Target, peptidase inhibitor I78 from Sphingomonas: MRAIGMIATALLVAGCMDGHPGPMPGPRICNAGAVQGFVGAQISPRLQSRLRARSGASSVRVVGPGDAVTMDYRRDRLTVDVNQRGRITGMRCV

Starting design, a helical minibinder of 83 residues: SPEMRAMIREAIKNPKEVKEMIEIIATAKKIMKELRKAGPSKESEEIINAVEDLMLDMLEVAIELGSKEAKKVQNAVFDFFDN

Backbone model:
């Protein structure tokens, strides 16, 4: 199992990138515990999609330093706190 | 993909393969910079998306395993996405 083979396999599946990895179940619970290992990762749209899927959240909100935050509590939303460089500092379901 | 994550899980057990993974991650970062310089196209975005999905698969497995070698891969993926 070589790392070059992993790159080649990823490129071969690029034509299916428009599809999701299976149907997305409807969100019922946001589980922030399932994604805590990602603290320290650089946020991106693709990481947001993965965090949503792993947490079960229906949506993801990214909150940076100095952002005006309205606390309209949503138990089905994953709030991802990031520092000024965009690295995840914490995640909560609010 | 489940197949990709299984391949990564086996590769992370071997320090020699982890070294190769880290080198490829660093090379991929340089290639992504060149692709982005060329400006967006449908083809370049598909390649970028596929490579980023691979990096996120590596990250997910590394976090799951939590071993000393896995943390090296985790740090390399963090660097890949940095800037």
């Amino acid at each position: 199992m070589r790392a070059i083979g992993m790159i080649a396999t990823a490129l071969l599946v690029a034509g299916c990138m428009d599809g999701h990895p299976g149907p997305m179940p409807g969100p019922r619970i946001c589980n922030a515990g399932a994604v805590q290992g990602f603290v320290g990762a650089q946020i991106s749209p693709r990481l947001q999609s993965r965090l949503r899927a792993r947490s079960g959240a229906s949506s993801v909100r990214v909150v940076g330093p100095g952002d005006a935050v309205t606390m309209d509590y949503r138990r089905d939303r994953l709030t991802v706190d990031v520092n000024q460089r965009g690295r995840i500092t914490g995640m909560r379901c609010v | 993909s489940p197949e990709m994550r299984a391949m990564i899980r086996e590769a992370i057990k071997n320090p020699k393969e982890v070294k190769e993974m880290i080198e490829i991650i660093a090379t991929a970062k340089k290639i992504m910079k060149e692709l982005r310089k060329a400006g967006p196209s449908k083809e370049s975005e598909e390649i970028i998306n596929a490579v980023e999905d691979l990096m996120l698969d590596m990250l997910e497995v590394a976090i799951e395993l939590g071993s000393k070698e896995a943390k090296k891969v985790q740090n390399a993926v963090f660097d890949f996405f940095d800037n």

The site on the target combined helical residues (Gly37, Phe38, Arg46, Leu47, Arg50 and Arg54) with a loop running from Val39 to Gln42, Arg85 in another loop and Arg87 on a strand. The starting binder met it mainly with helix 3, helix 4 and its tail, while helices 1 to 3 also touched the target's largely nonpolar N-terminal stretch. Structures and outcomes were computed, not measured, with each effect on binding predicted from how a model rated the interface.

Round 1 applied p.Glu64Asp to the starting design, which was the first reference (the best design so far). Glu64, on binder helix 3, had no stable target contact. The calculation strongly favored the mutation, and it entered the reference. Asp64 formed a salt bridge with target Arg54. Since the charge was unchanged, the shorter, less flexible side chain probably held its carboxylate in a better position.

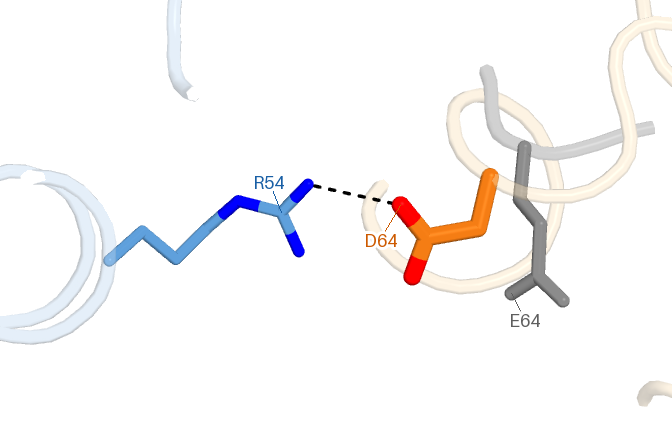
Binder p.Glu64Asp beside target Arg54, with the old side chain in gray, the new one in orange and the target in blue. Each close-up shows one of several predicted models, with close polar atoms joined by dashes; the text follows the consensus of the predictions, so the two can differ.

Round 2 tested p.Glu60Tyr + p.Phe81Ser. Glu60, on helix 3, lay against target Phe38 and Arg54 and formed salt bridges with Arg50 and Arg54, while Phe81, on helix 4, grazed target Gln42. The pair was strongly disfavored, and the binder could not be placed reliably. Removing a negative charge between arginines is a plausible cause, although the serine may have contributed.

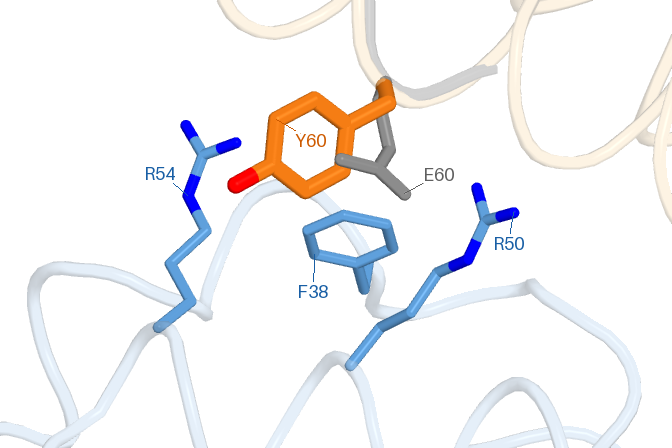
Binder p.Glu60Tyr with target Phe38, Arg50 and Arg54.

Round 3 made p.Asn49His + p.Leu54Phe on helix 3. Asn49 rested on target Arg46 and hydrogen-bonded to it, and Leu54 touched target Met6, Ile7 and Ala10. The calculation was essentially indifferent, so the reference stayed. Both new residues kept the old contacts, while binder Ala11 reached target Met6 and binder Glu52 reached target Arg46. Each replacement apparently preserved the relevant chemistry, hydrogen bonding at 49 and nonpolar bulk at 54.

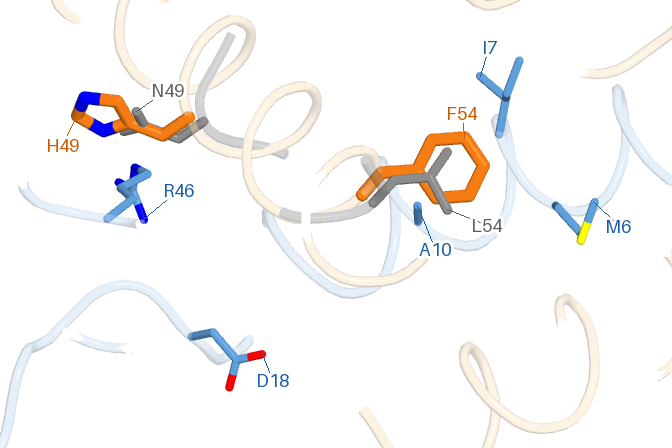
Binder p.Asn49His + p.Leu54Phe with target Met6, Ile7, Ala10, Asp18 and Arg46.

In round 4 the mutations were p.Ile24Thr + p.Phe78Ile. Ile24, on helix 2, contacted target Ala3, Ile4 and Ile7, and Phe78, on helix 4, covered target Gly40 and Ala41. This variant was heavily disfavored. Thr24 lost target Ile4, Ile78 lost target Gly40, and binder Ala50 came away from target Ala14. Both replacements were smaller, so thinner nonpolar packing probably explains the result, with neither singled out.

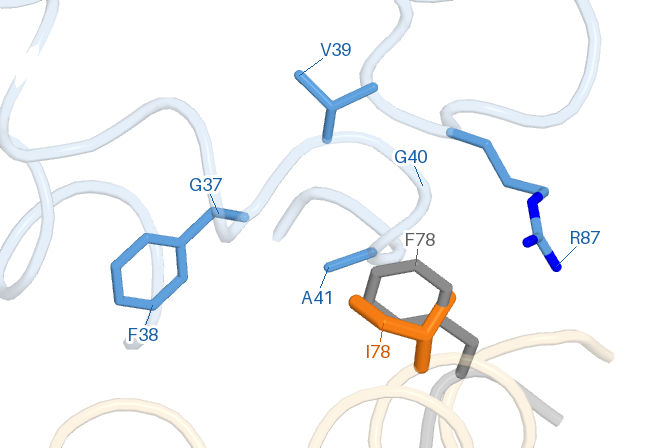
Binder p.Phe78Ile with target Gly37 to Ala41 and Arg87.

Round 5 combined p.Asn49Gln + p.Glu60Gln, changing the hydrogen-bond partner of target Arg46 and the acid paired with target Arg50 and Arg54. The calculation disfavored it by a wide margin and gave no dependable binding geometry. Glutamine has nearly the shape of glutamate but no charge. Together with round 2, this suggested that position 60 needed an acid, though each round carried a second mutation.

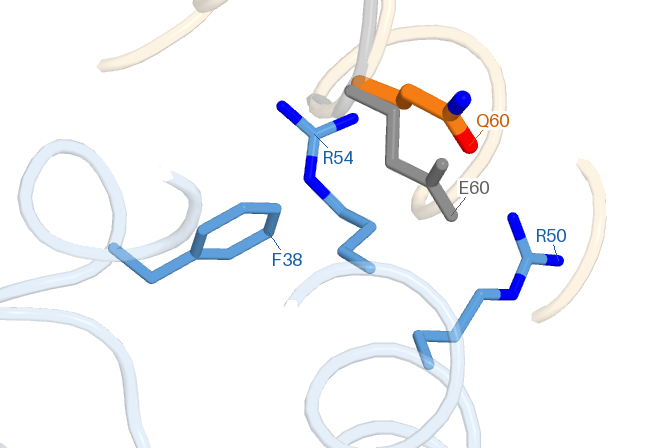
Binder p.Glu60Gln, laid onto the reference pose, with target Phe38, Arg50 and Arg54.

Round 6 introduced p.Leu56Phe + p.Asn83Gln. Leu56, on helix 3, sat among target Arg46, Leu47 and Arg50, and the binder's terminal Asn83 made a backbone hydrogen bond with target Arg85. The combination was strongly disfavored. Phe56 kept the same neighbors, but Gln83 had no lasting contact and binder Leu54 lost target Met6. The rigid ring may have fitted less well than leucine, the tail may have lost a useful anchor, or both.

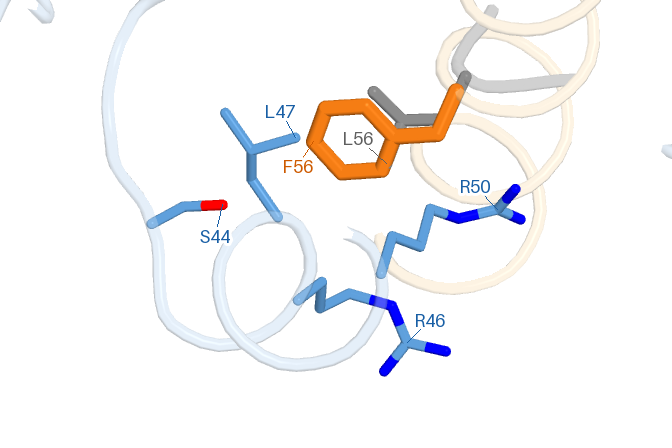
Binder p.Leu56Phe with target Ser44, Arg46, Leu47 and Arg50.

Round 7 used p.Asp64Trp alone, replacing the aspartate paired with target Arg54. The calculation came out heavily against it. Trp64 only brushed the arginine. Aromatic rings can stack on arginine, but here the indole apparently offered no substitute for a salt bridge.

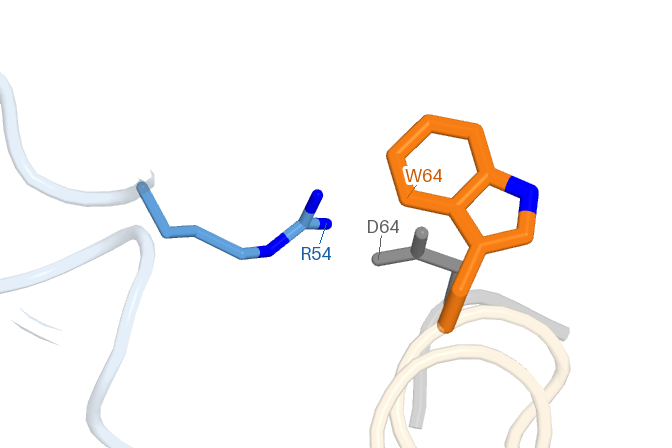
Binder p.Asp64Trp beside target Arg54.

Round 8 paired p.Met4Thr + p.Ile63Tyr. Met4, on binder helix 1, touched target Met6 and Thr9, and Ile63, on helix 3, lay against target Gly37 and Phe38. The variant was strongly disfavored, and its placement was too uncertain to assign contacts. Tyrosine may have been too large for a close approach to the glycine, but its effect could not be separated from that of Thr4.

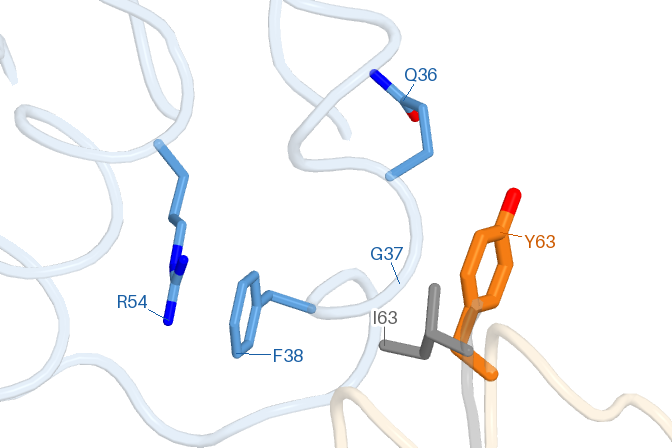
Binder p.Ile63Tyr with target Gln36, Gly37, Phe38 and Arg54.

Round 9 examined p.Glu17Gln + p.Glu52Leu. Glu17, on helix 2, leaned on target Arg2 and formed a salt bridge with it, whereas Glu52, on helix 3, only skimmed target Arg46. The calculation sharply disfavored the pair. Gln17 was left with a faint contact to target Ala3, and Leu52 settled against target Arg46. Binder Met4, Ala50 and Leu54 lost target Thr9, Ala14 and Met6, respectively. Removing acids near arginines, along with the looser packing, could account for the result.

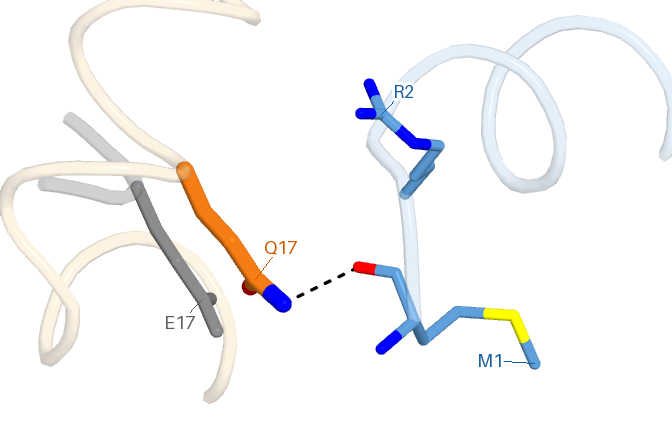
Binder p.Glu17Gln with target Met1 and Arg2.

Round 10 made the single mutation p.Glu20Ile on helix 2, where the glutamate had marginal contact with target Met1. It was neither favored nor disfavored to any clear degree and was not kept. Ile20 packed against target Ile4, so extra nonpolar contact at this spot seemed to be worth little.

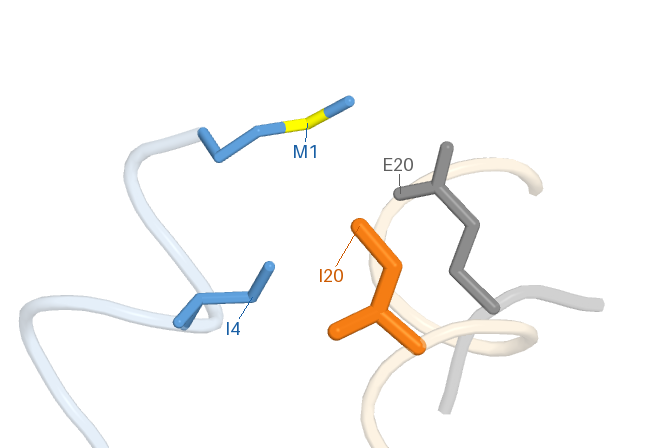
Binder p.Glu20Ile with target Met1 and Ile4.

Round 11 tried p.Met4Trp + p.Phe78Ile. In the reference, Met4 met target Met6 and Thr9, and Phe78 met target Gly40 and Ala41. The result was strongly disfavored. Trp4 found no stable partner, although Ile78 touched target Phe38, Gly40 and Ala41, and binder Gln74 hydrogen-bonded to the backbone of target Gly37. Binder Glu17 lost its salt bridge to target Arg2, and binder Met21 and Leu54 lost target Met6. Tryptophan may have disturbed that region, but Ile78 was shared with round 4 and remained a suspect as well.

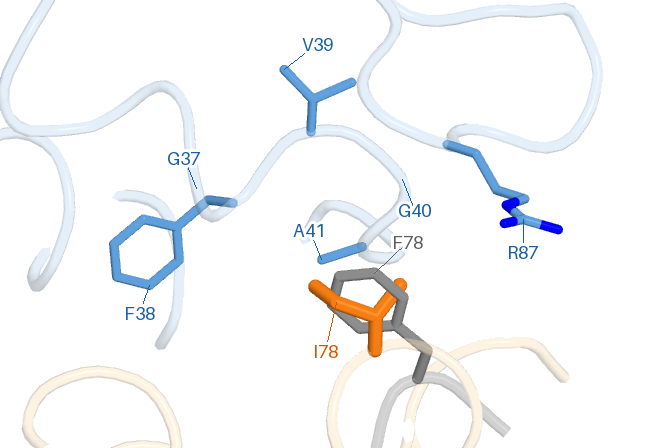
Binder p.Phe78Ile with target Gly37, Phe38, Val39, Gly40, Ala41 and Arg87.

Round 12 tested p.Glu17Met + p.Asp82Ala. Glu17 was paired with target Arg2, and Asp82, in the binder's tail, formed salt bridges with target Arg85 and Arg87. The calculation favored the variant, which became the reference. Met17 made no steady contact, Ala82 scarcely reached target Arg87, and binder Met4 and Ile8 lost their packing on the target's N-terminal stretch. These losses do not explain the gain, but they suggest that some modelled salt bridges were dispensable.

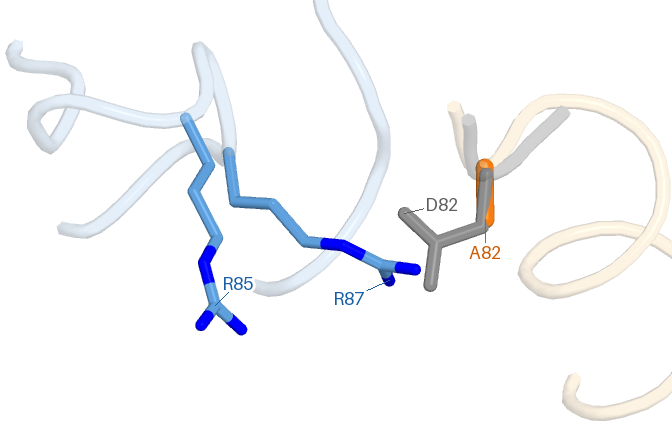
Binder p.Asp82Ala with target Arg85 and Arg87.

Round 13 brought in p.Ile63Met + p.Ala82Ser. Ile63 rested on target Gly37 and Phe38, and Ala82 lightly touched target Arg87. This pair was heavily disfavored. Met63 kept those neighbors and added target Arg54, while Ser82 behaved much like alanine, so the contacts offered no clear reason. A preference for compact, branched isoleucine at 63 would fit both this round and round 8.

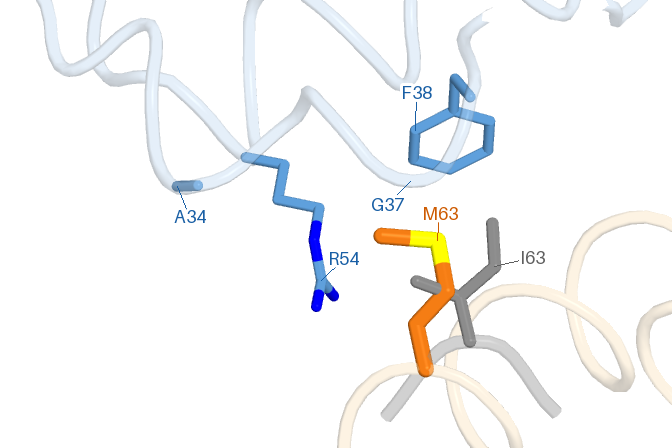
Binder p.Ile63Met with target Ala34, Gly37, Phe38 and Arg54.

Round 14 joined p.Leu56Phe + p.Asp64Glu. Leu56 was nestled among target Arg46, Leu47 and Arg50, and Asp64 held its salt bridge to target Arg54. The calculation strongly disfavored the change and produced no trustworthy pose. Reversing round 1 probably accounted for at least part of the loss, and Phe56, also present in round 6, may have added to it.

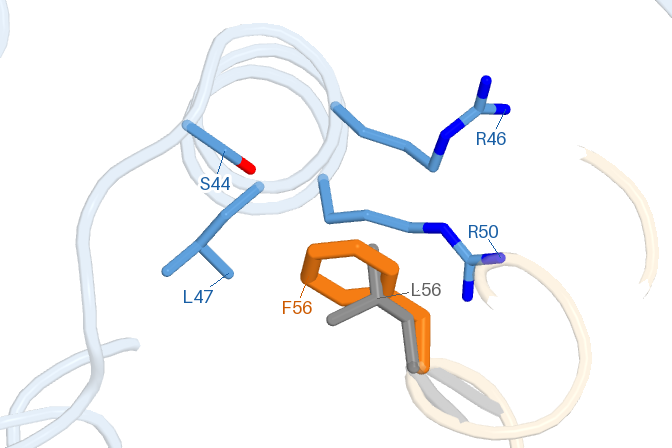
Binder p.Leu56Phe, laid onto the reference pose, with target Ser44, Arg46, Leu47 and Arg50.

Round 15 made p.Met55Leu + p.Met58Ile on helix 3, where neither methionine had a stable target contact. The pair was favored by the calculation and carried into the reference. The new residues also stayed off the target, but binder Glu52 now packed against target Arg46, and binder Phe78 against target Phe38. The effect was presumably indirect, with less flexible side chains perhaps steadying the helices that present the binding face.

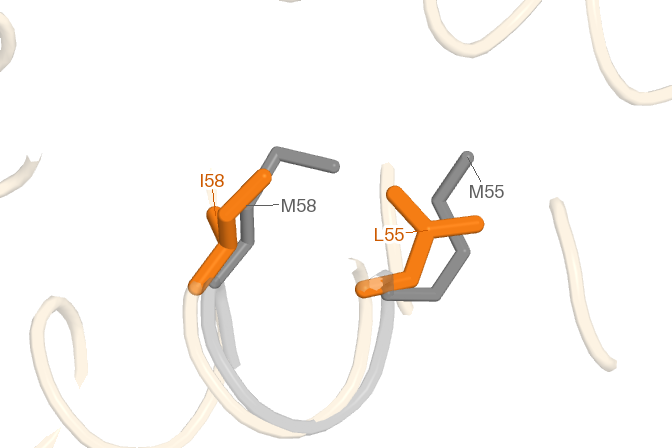
Binder p.Met55Leu + p.Met58Ile, with no target residue near enough to draw.

Round 16 tested p.Asp64Gln at the salt bridge to target Arg54. It was disfavored by a large margin. Gln64 had no steady contact, and the binder shifted. Its Asn49 left target Arg46 to hydrogen-bond with target Arg50, its Arg5 moved from near target Arg50 to near target Arg54, and its Arg36 approached the like-charged target Arg46. The aspartate had probably helped hold helix 3 in register with the target's arginines.

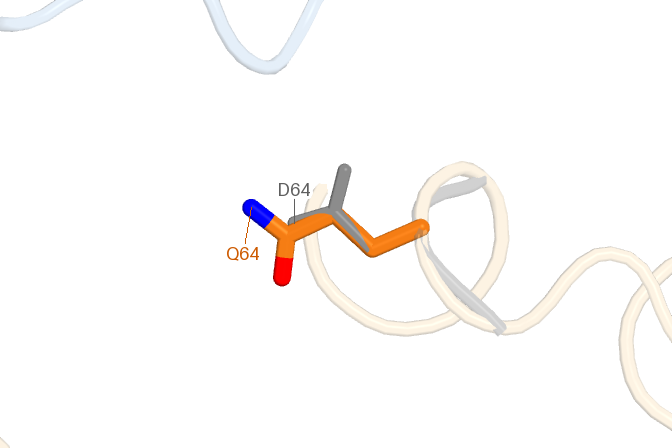
Binder p.Asp64Gln, with the old binder laid onto the new pose and no target residue near enough to draw.

Round 17 applied p.Asn83Arg to the binder's terminal residue, which by then only grazed target Gln42 and Arg85. The calculation showed no real preference, and the reference was retained. Arg83 lay against target Gln42, a contact that probably mattered little at a mobile chain end.

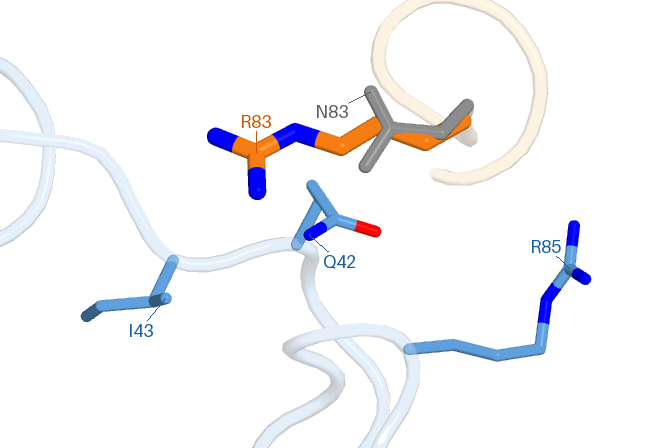
Binder p.Asn83Arg with target Gln42, Ile43 and Arg85.

The best design overall was the reference from round 15, carrying p.Glu17Met + p.Met55Leu + p.Met58Ile + p.Glu64Asp + p.Asp82Ala. It was strongly favored over the start, and its interface was predicted with confidence.

Final design: SPEMRAMIREAIKNPKMVKEMIEIIATAKKIMKELRKAGPSKESEEIINAVEDLLLDILEVAIDLGSKEAKKVQNAVFDFFAN

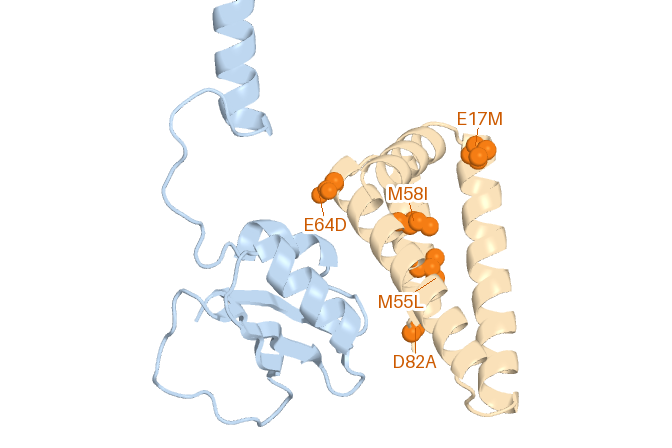
The final complex, with the target in pale blue, the binder in pale orange and the side chains that differ from the start as orange spheres.

Against this target, the predictions favored an acidic helix facing a row of arginines. Binder Glu52 and Asp53 paired with target Arg46, binder Asp53, Asp57 and Glu60 with target Arg50, and binder Glu60 and Asp64 with target Arg54. Binder Asn49 added a hydrogen bond to target Arg46, which histidine could also supply. The firmest preference was for aspartate at 64, where glutamate, glutamine and tryptophan each fared far worse in single-mutation comparisons.

Beside the acids, the favored designs kept nonpolar side chains: Leu56 against target Leu47 and its neighboring arginines, Leu59 and Ile63 on target Phe38, and aromatic Phe78 over target Phe38, Gly40 and Ala41. Leucine at 55 and isoleucine at 58 helped as a pair without touching the target. Contacts with the target's N-terminal stretch, Arg85 and Arg87 seemed less important and were not among the steady contacts of the final interface. The predictions argued against a neutral residue at 60, phenylalanine at 56, tyrosine or methionine at 63 and isoleucine at 78, although each of these was tested only alongside another mutation.